Designing a nanobody against a bacterial DUF6265 domain-containing protein

The surface this nanobody covers on its target, a bacterial DUF6265 domain-containing protein, is built from beta strands and their neighboring loops. It mixes aliphatic and aromatic side chains with acidic residues and histidines.

Target sequence: MFMGGWVDLGVIRYITLLLFIGLAWGQTNKPLSVNNLSWLTGAWQGPIDGNLLEETWFSPRAGTIVALVRSTNELGTQFVEIIHIEEVNGTLELQLQLFDNSLSPASPKAHSFELTKIDERYVSFKGISSGAHRTLSYERPQRDVFYIRFQPQEGDAVEIRLTPK

Starting nanobody: EVQLLESGGGLVQPGGSLRLSCAASGFTVGDYAMSWVRQAPGKGPEWVSGIMAGSGTTYYADSVKGRFTISRDNSKNTLYLQMNSLRAEDTAVYYCAKTLITTAAIVEVYRGQGTLVTVSS

Backbone model:
Amino acid sequence: MFMGGWVDLGVIRYITLLLFIGLAWGQTNKPLSVNNLSWLTGAWQGPIDGNLLEETWFSPRAGTIVALVRSTNELGTQFVEIIHIEEVNGTLELQLQLFDNSLSPASPKAHSFELTKIDERYVSFKGISSGAHRTLSYERPQRDVFYIRFQPQEGDAVEIRLTPK
Amino acid sequence: EVQLLESGGGLVQPGGSLRLSCAASGFTVGDYAMSWVRQAPGKGPEWVSGIMAGSGTTYYADSVKGRFTISRDNSKNTLYLQMNSLRAEDTAVYYCAKTLITTAAIVEVYRGQGTLVTVSS
Repeated sequence: MFMGGWVDLGVIRYITLLLFIGLAWGQTNKPLSVNNLSWLTGAWQGPIDGNLLEETWFSPRAGTIVALVRSTNELGTQFVEIIHIEEVNGTLELQLQLFDNSLSPASPKAHSFELTKIDERYVSFKGISSGAHRTLSYERPQRDVFYIRFQPQEGDAVEIRLTPK
Repeated sequence: EVQLLESGGGLVQPGGSLRLSCAASGFTVGDYAMSWVRQAPGKGPEWVSGIMAGSGTTYYADSVKGRFTISRDNSKNTLYLQMNSLRAEDTAVYYCAKTLITTAAIVEVYRGQGTLVTVSS
């Protein structure tokens, strides 16, 4: 009776079951890192509100990833943004400060967002500071397409489509 | 010099209608995002509606969707808010604003002095 090989090694069956459970849990609980956001890296451009948005992401470094953003039209710079994403307490936090063309801040503090979902080429956040959009997400479904999506406090969601500079 | 001059406010009964106007000078309204913002007595400001530069795509707060319509006339350099089916909770000072739509927030750059709308039976 060939069941004897497995029955005689009942401890091995329990060990195999525990390893299977551990492997399943390990695959669903991937460690959070800004390195999982390396697909943001590059220089991107596209229209926002009749202006040109330019967004440049530095590669991840030292538990951080950062971007410089500006919006321009024929009258010049409409705003500048600095975006900083940092590994904090086992999650990611995004801070964003807006400036006018004289580098005066548009608000006394940066807008803050907390991670809600991260995937291979997708990341989303919820706004936690006063006045911030309810949600903010980035998606790069293809090499040459980069989406920024946000849900304002009021009104319809907005999608910005960027392509490589 | 940038100026925004709101008009068309007044006293109206519930269910009534008003059309607000915002005459702009010093810039072309079609070149910028424009918004209507309201402030009820004793409350903070509330964004009501916006219209994007260029495309003219319109956006509305949930509280006014289907009742209010934002529009602009670039030949008159004027922004409008048609308000229908008015309710008591629409009572506020209404401001026309030059705004920026950013990835973090909607930012008010400049606003007018406002026009009072009172909805009362």

Residues are numbered sequentially along each chain, not by an antibody scheme. All structures here are predicted, and every binding outcome is computed from them rather than measured.

At the start, the binder's CDR3 residues L100 to A105 lie against the target's strands and its loop residue H133. CDR2 meets target D49, D156 and V158, CDR1 touches target L75, and the framework reaches target E154 to D156. Each round mutates the running best and is compared with it.

Round 1 is G54->D, and its predicted effect is favorable for binding. Neither glycine nor aspartate at this CDR2 position holds a steady contact with the target, so contacts do not explain the gain. Replacing flexible glycine may help settle the loop. D54 is carried forward.

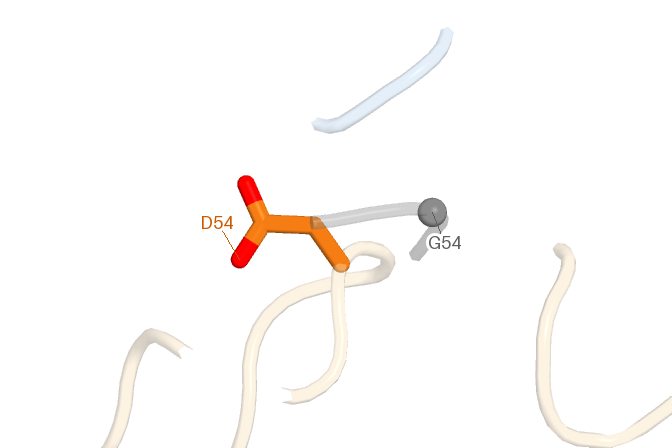
G54->D, with no target residue near enough to draw; close-ups show the old side chain in gray, the new in orange and target residues in blue. The close-ups each come from a single predicted structure, whose polar contacts are dashed; the discussion ignores those that don't recur across predictions.

In round 2, what Y32->F, I106->L and V107->T do to predicted binding is reduce it. In CDR1, removing the hydroxyl of Y32 removes its hydrogen bond to target Q78, and F32 only grazes the surface. In CDR3, position 106 shifts from target P152 to H133, and T107 rests more fully against target L98. The lost hydrogen bond may matter, but the mutations cannot be judged separately, and none is kept.

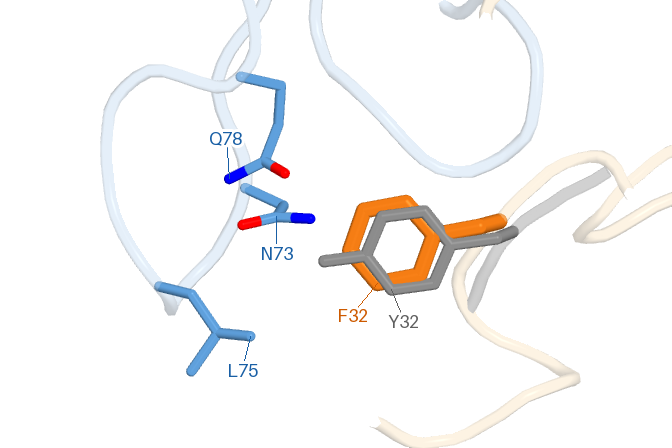
Y32->F beside target N73, L75 and Q78.

Round 3 examines M52->H, Y59->V and T102->Y, and the computed result is a large loss. Beforehand, CDR2 residues M52 and Y59 lie against target D49 and D156 respectively, while T102 in CDR3 touches target F79 and L98 and bonds through its backbone to target H133. The variant cannot be placed reliably on the target. Tyrosine may be too bulky for position 102, though either CDR2 mutation could contribute. The running best stands.

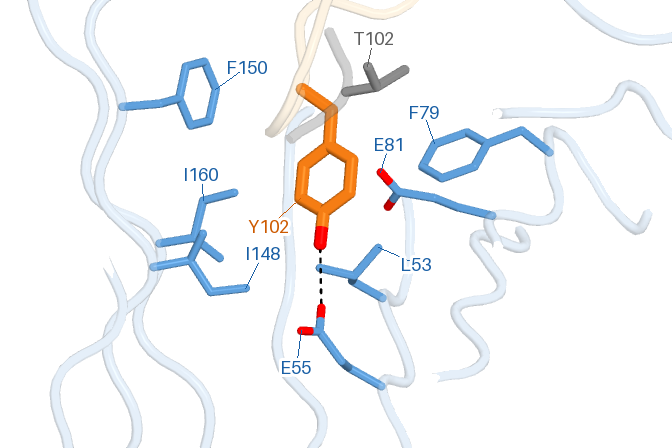
T102->Y among target residues including L53, F79, E81 and F150.

Round 4 combines T103->M, A105->T and I106->Y in CDR3, with a predicted effect unfavorable for binding. Methionine keeps the contact of T103 with target I148 and reaches target V69, but gives up the hydrogen bond to target E81. T105 adds a hydrogen bond to the backbone of target G131, and Y106 adds contact with target H133. Plausibly these additions fail to repay the lost bond to E81. The set is dropped.

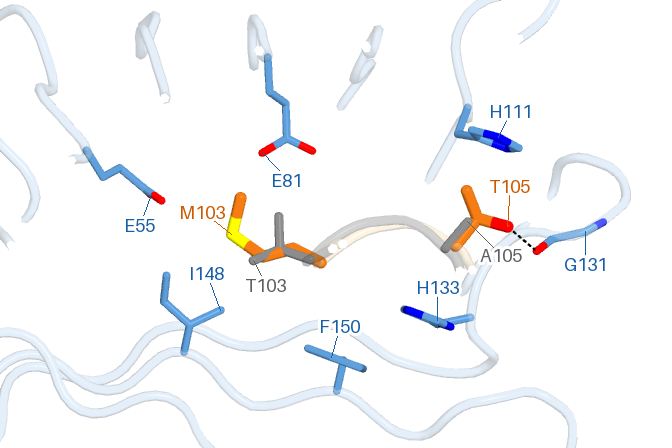
T103->M and A105->T with target E81, H111, G131, H133 and I148.

In round 5, what T103->W does to modelled binding is reduce it sharply. Threonine offers a hydroxyl to target E81 and a small nonpolar surface to target I148, whereas tryptophan yields no dependable bound arrangement. Its large ring system probably cannot fit the same space. T103 stays.

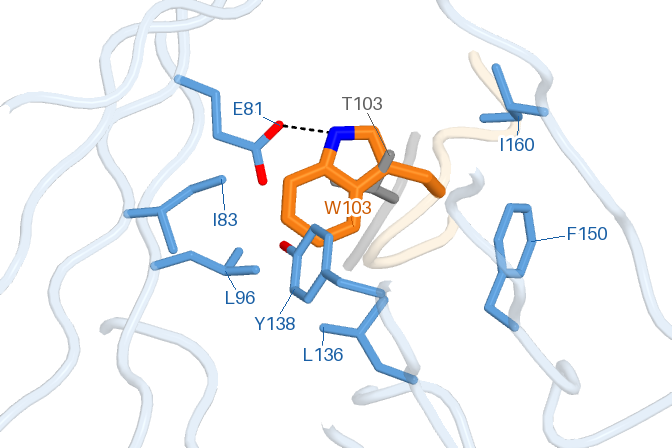
T103->W surrounded by target E81, I83, L96, L136 and F150.

Round 6 examines A105->I, and the prediction is near parity with the running best. Isoleucine preserves the contact with target H111 and the backbone hydrogen bond to target H133, and extends to target L98. Meanwhile binder A104 loses its contact with H111. Position 105 seems to have room, but extra hydrocarbon brings no clear benefit, and alanine remains.

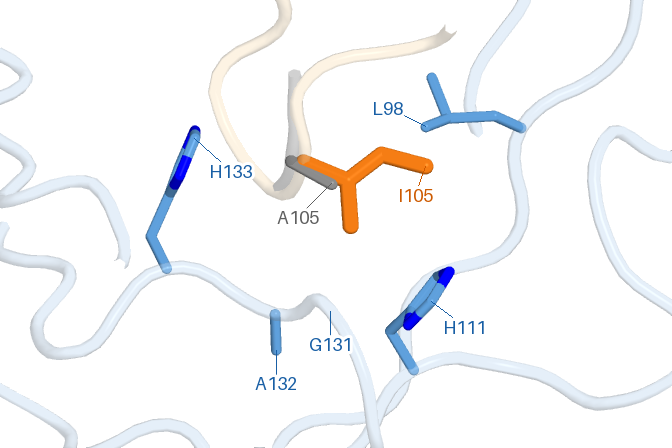
A105->I next to target L98, H111 and H133.

Round 7 is T103->S, and its computed effect on binding is unfavorable. Although serine retains a hydroxyl, it loses both the hydrogen bond to target E81 and the contact with target I148, touching target F150 instead. Binder I101 also leaves target D49. The methyl group of threonine likely both fills space and helps aim the hydroxyl. Serine is not kept.

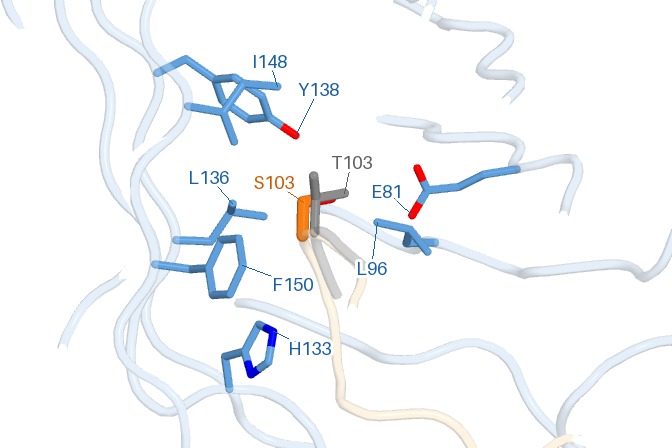
T103->S near target E81, I148 and F150.

In round 8, what I101->V does to predicted binding is improve it. This CDR3 residue still lies against target D49 and F150, and now meets target I48 as well. Valine is branched like isoleucine but one carbon smaller, which may let the loop sit more snugly against these side chains. V101 joins D54 in the running best.

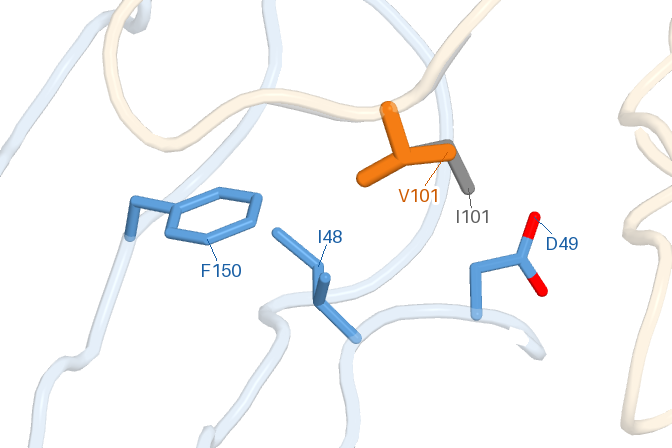
I101->V with target I48, D49 and F150.

Round 9 examines M52->F, A105->E and V107->L, and the modelled result is a gain. In CDR2, F52 keeps the contact with target D49 and adds nonpolar target V158. E105 retains the contacts of alanine, reaches target L98 and forms a hydrogen bond with target H111, a natural partner for a carboxylate. L107 settles against target A106, where valine only brushed target L98. Any of these could help, and all three are carried forward.

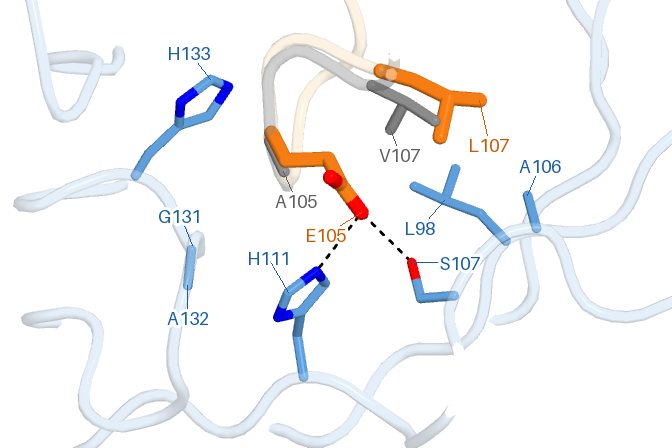
A105->E and V107->L alongside target L98, A106, H111 and H133.

Round 10 brings D54->N, L100->I and E105->L, with a predicted effect strongly unfavorable for binding. In the running best, D54 now rests against target D49 and makes a backbone hydrogen bond to it, while N54 hardly reaches that loop. In CDR3, position 100 moves from target Q78 to F79, and L105 cannot hydrogen-bond to target H111. Binder Y32 also loses its hydrogen bond, by now made to target N73. Polar contacts suffer across the CDRs, which may explain the size of the loss. Nothing is kept.

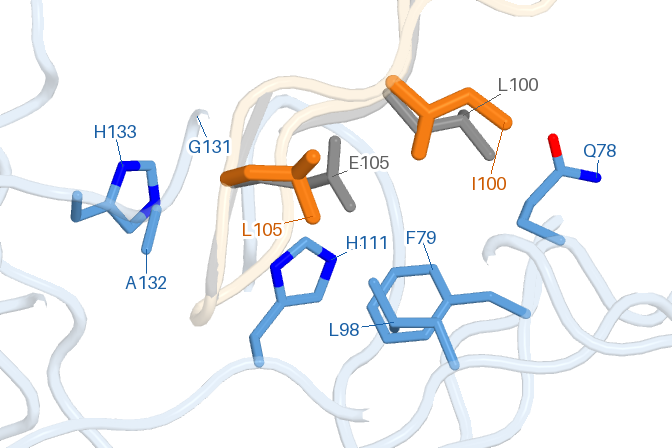
E105->L and L100->I with target Q78, F79, L98 and H111.

In round 11, what E105->V does to computed binding is reduce it. Valine keeps the backbone bond to target H133 and touches target H111 and G131, but loses the hydrogen bond to H111 and the contact with target L98. This isolates position 105 and suggests that the reach and polar tip of glutamate are useful, consistent with isoleucine offering no gain earlier. E105 stays.

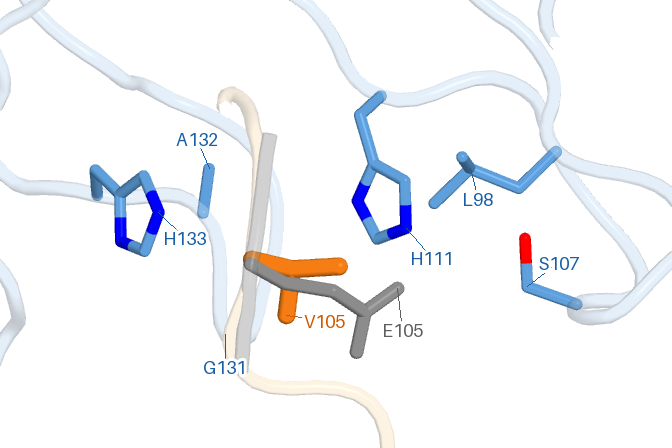
E105->V beside target L98, H111, G131 and H133.

Round 12 examines D54->P, and the prediction is a large loss relative to the running best. The backbone hydrogen bond to target D49 disappears, leaving only glancing contact, and binder Y59 comes away from target E154. Proline has no backbone NH to donate and restricts the shape of the loop, either of which could disturb CDR2. It is discarded.

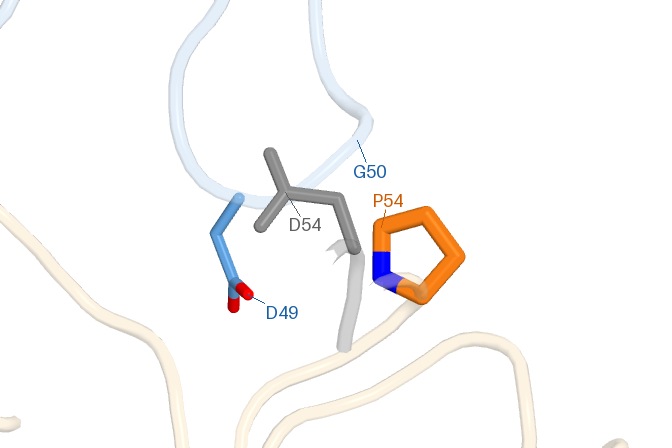
D54->P near target D49 and G50.

Round 13 is Y32->P, and its modelled effect is about neutral for binding. The hydrogen bond to target N73 goes and proline finds no lasting partner, while binder L100 gains contact with target F79. The bond from this CDR1 position appears dispensable, so the cost of proline depends on where it sits. The running best keeps Y32.

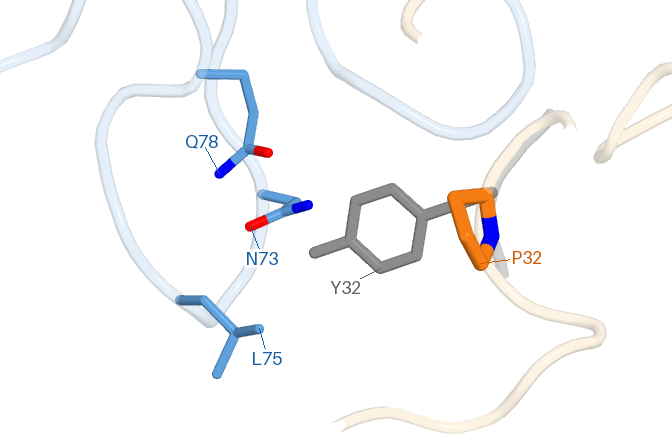
Y32->P with target N73, L75 and Q78.

In round 14, what A104->H does to predicted binding is reduce it greatly. Alanine in CDR3 tucks against target L96 while its backbone bonds to the backbone of target H133. With histidine, no trustworthy placement emerges. A ring here probably pushes the two backbones apart. A104 is retained.

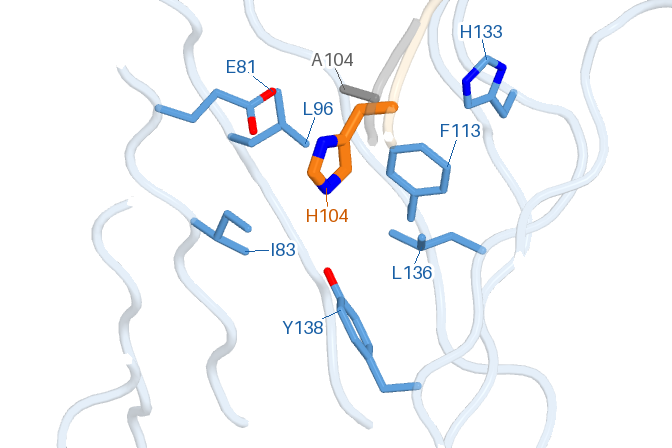
A104->H among target L96, F113, H133 and L136.

Round 15 examines Y32->R, and the computed result is roughly parity with the running best. Arginine exchanges the hydrogen bond to target N73 for a salt bridge with target E74, and binder I106 loses contact with target H133. A new charge pair need not bring a net gain, perhaps because water competes for both partners. Y32 again remains.

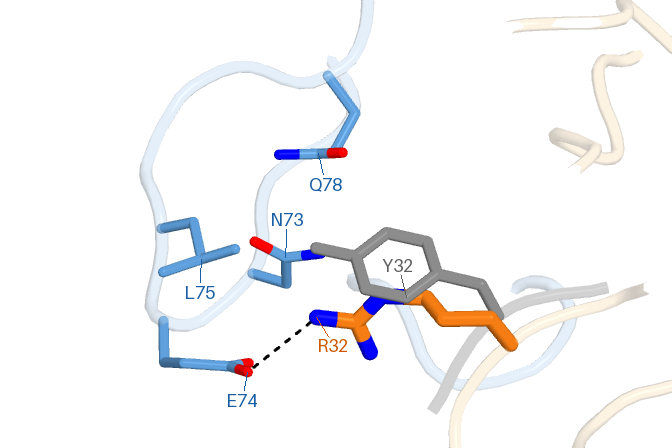
Y32->R next to target N73, E74, L75 and Q78.

Round 16 is D54->K, and its predicted effect is essentially neutral for binding. Lysine removes the like-charge pairing with target D49 while keeping the contact and the backbone hydrogen bond. Since reversing the charge changes so little, the backbone seems to matter more here, which also fits the poorer showing of glycine and proline. D54 stays.

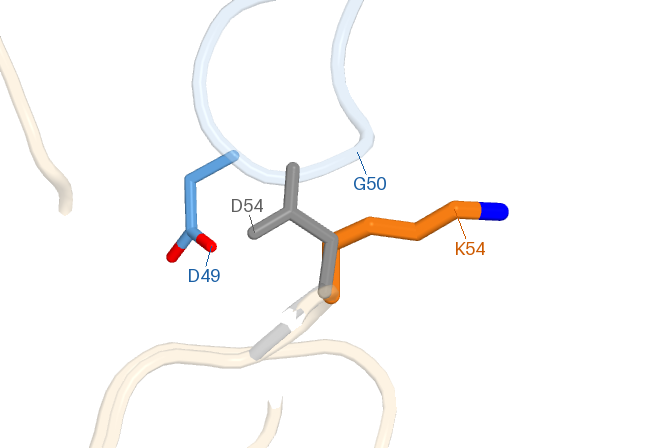
D54->K beside target D49 and G50.

The overall best is the design from round 9, carrying M52->F, G54->D, I101->V, A105->E and V107->L. It is predicted to bind far better than the start, although confidence in its modelled interface is only moderate.

Final nanobody: EVQLLESGGGLVQPGGSLRLSCAASGFTVGDYAMSWVRQAPGKGPEWVSGIFADSGTTYYADSVKGRFTISRDNSKNTLYLQMNSLRAEDTAVYYCAKTLVTTAEILEVYRGQGTLVTVSS

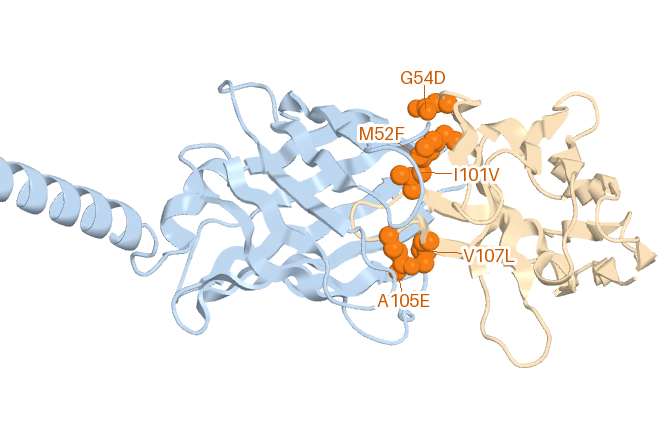
The whole final complex, with the target in pale blue, the binder in pale orange and side chains that differ from the start as orange spheres.

The predictions favor a binder whose CDR3 carries the interface with compact side chains. Valine at 101 fits against target I48, D49 and F150. Threonine at 102 covers target F79 and L98, threonine at 103 bonds to target E81, and alanine at 104 lies on target L96, with the loop's backbone fastened to target H133. Position 105 accepts a longer residue and does best with glutamate, which can bond to target H111. Phenylalanine at 52 and leucine at 107 add nonpolar contact, though their individual worth is untested.

In CDR2, the predictions favor keeping the backbone bond from position 54 to target D49, with either charge on the side chain, while position 32 in CDR1 tolerates quite different residues. The things to avoid are bulk at 103 and 104, and possibly at 102, trimming 103 to serine, replacing the glutamate at 105 with a purely nonpolar side chain, and proline at 54.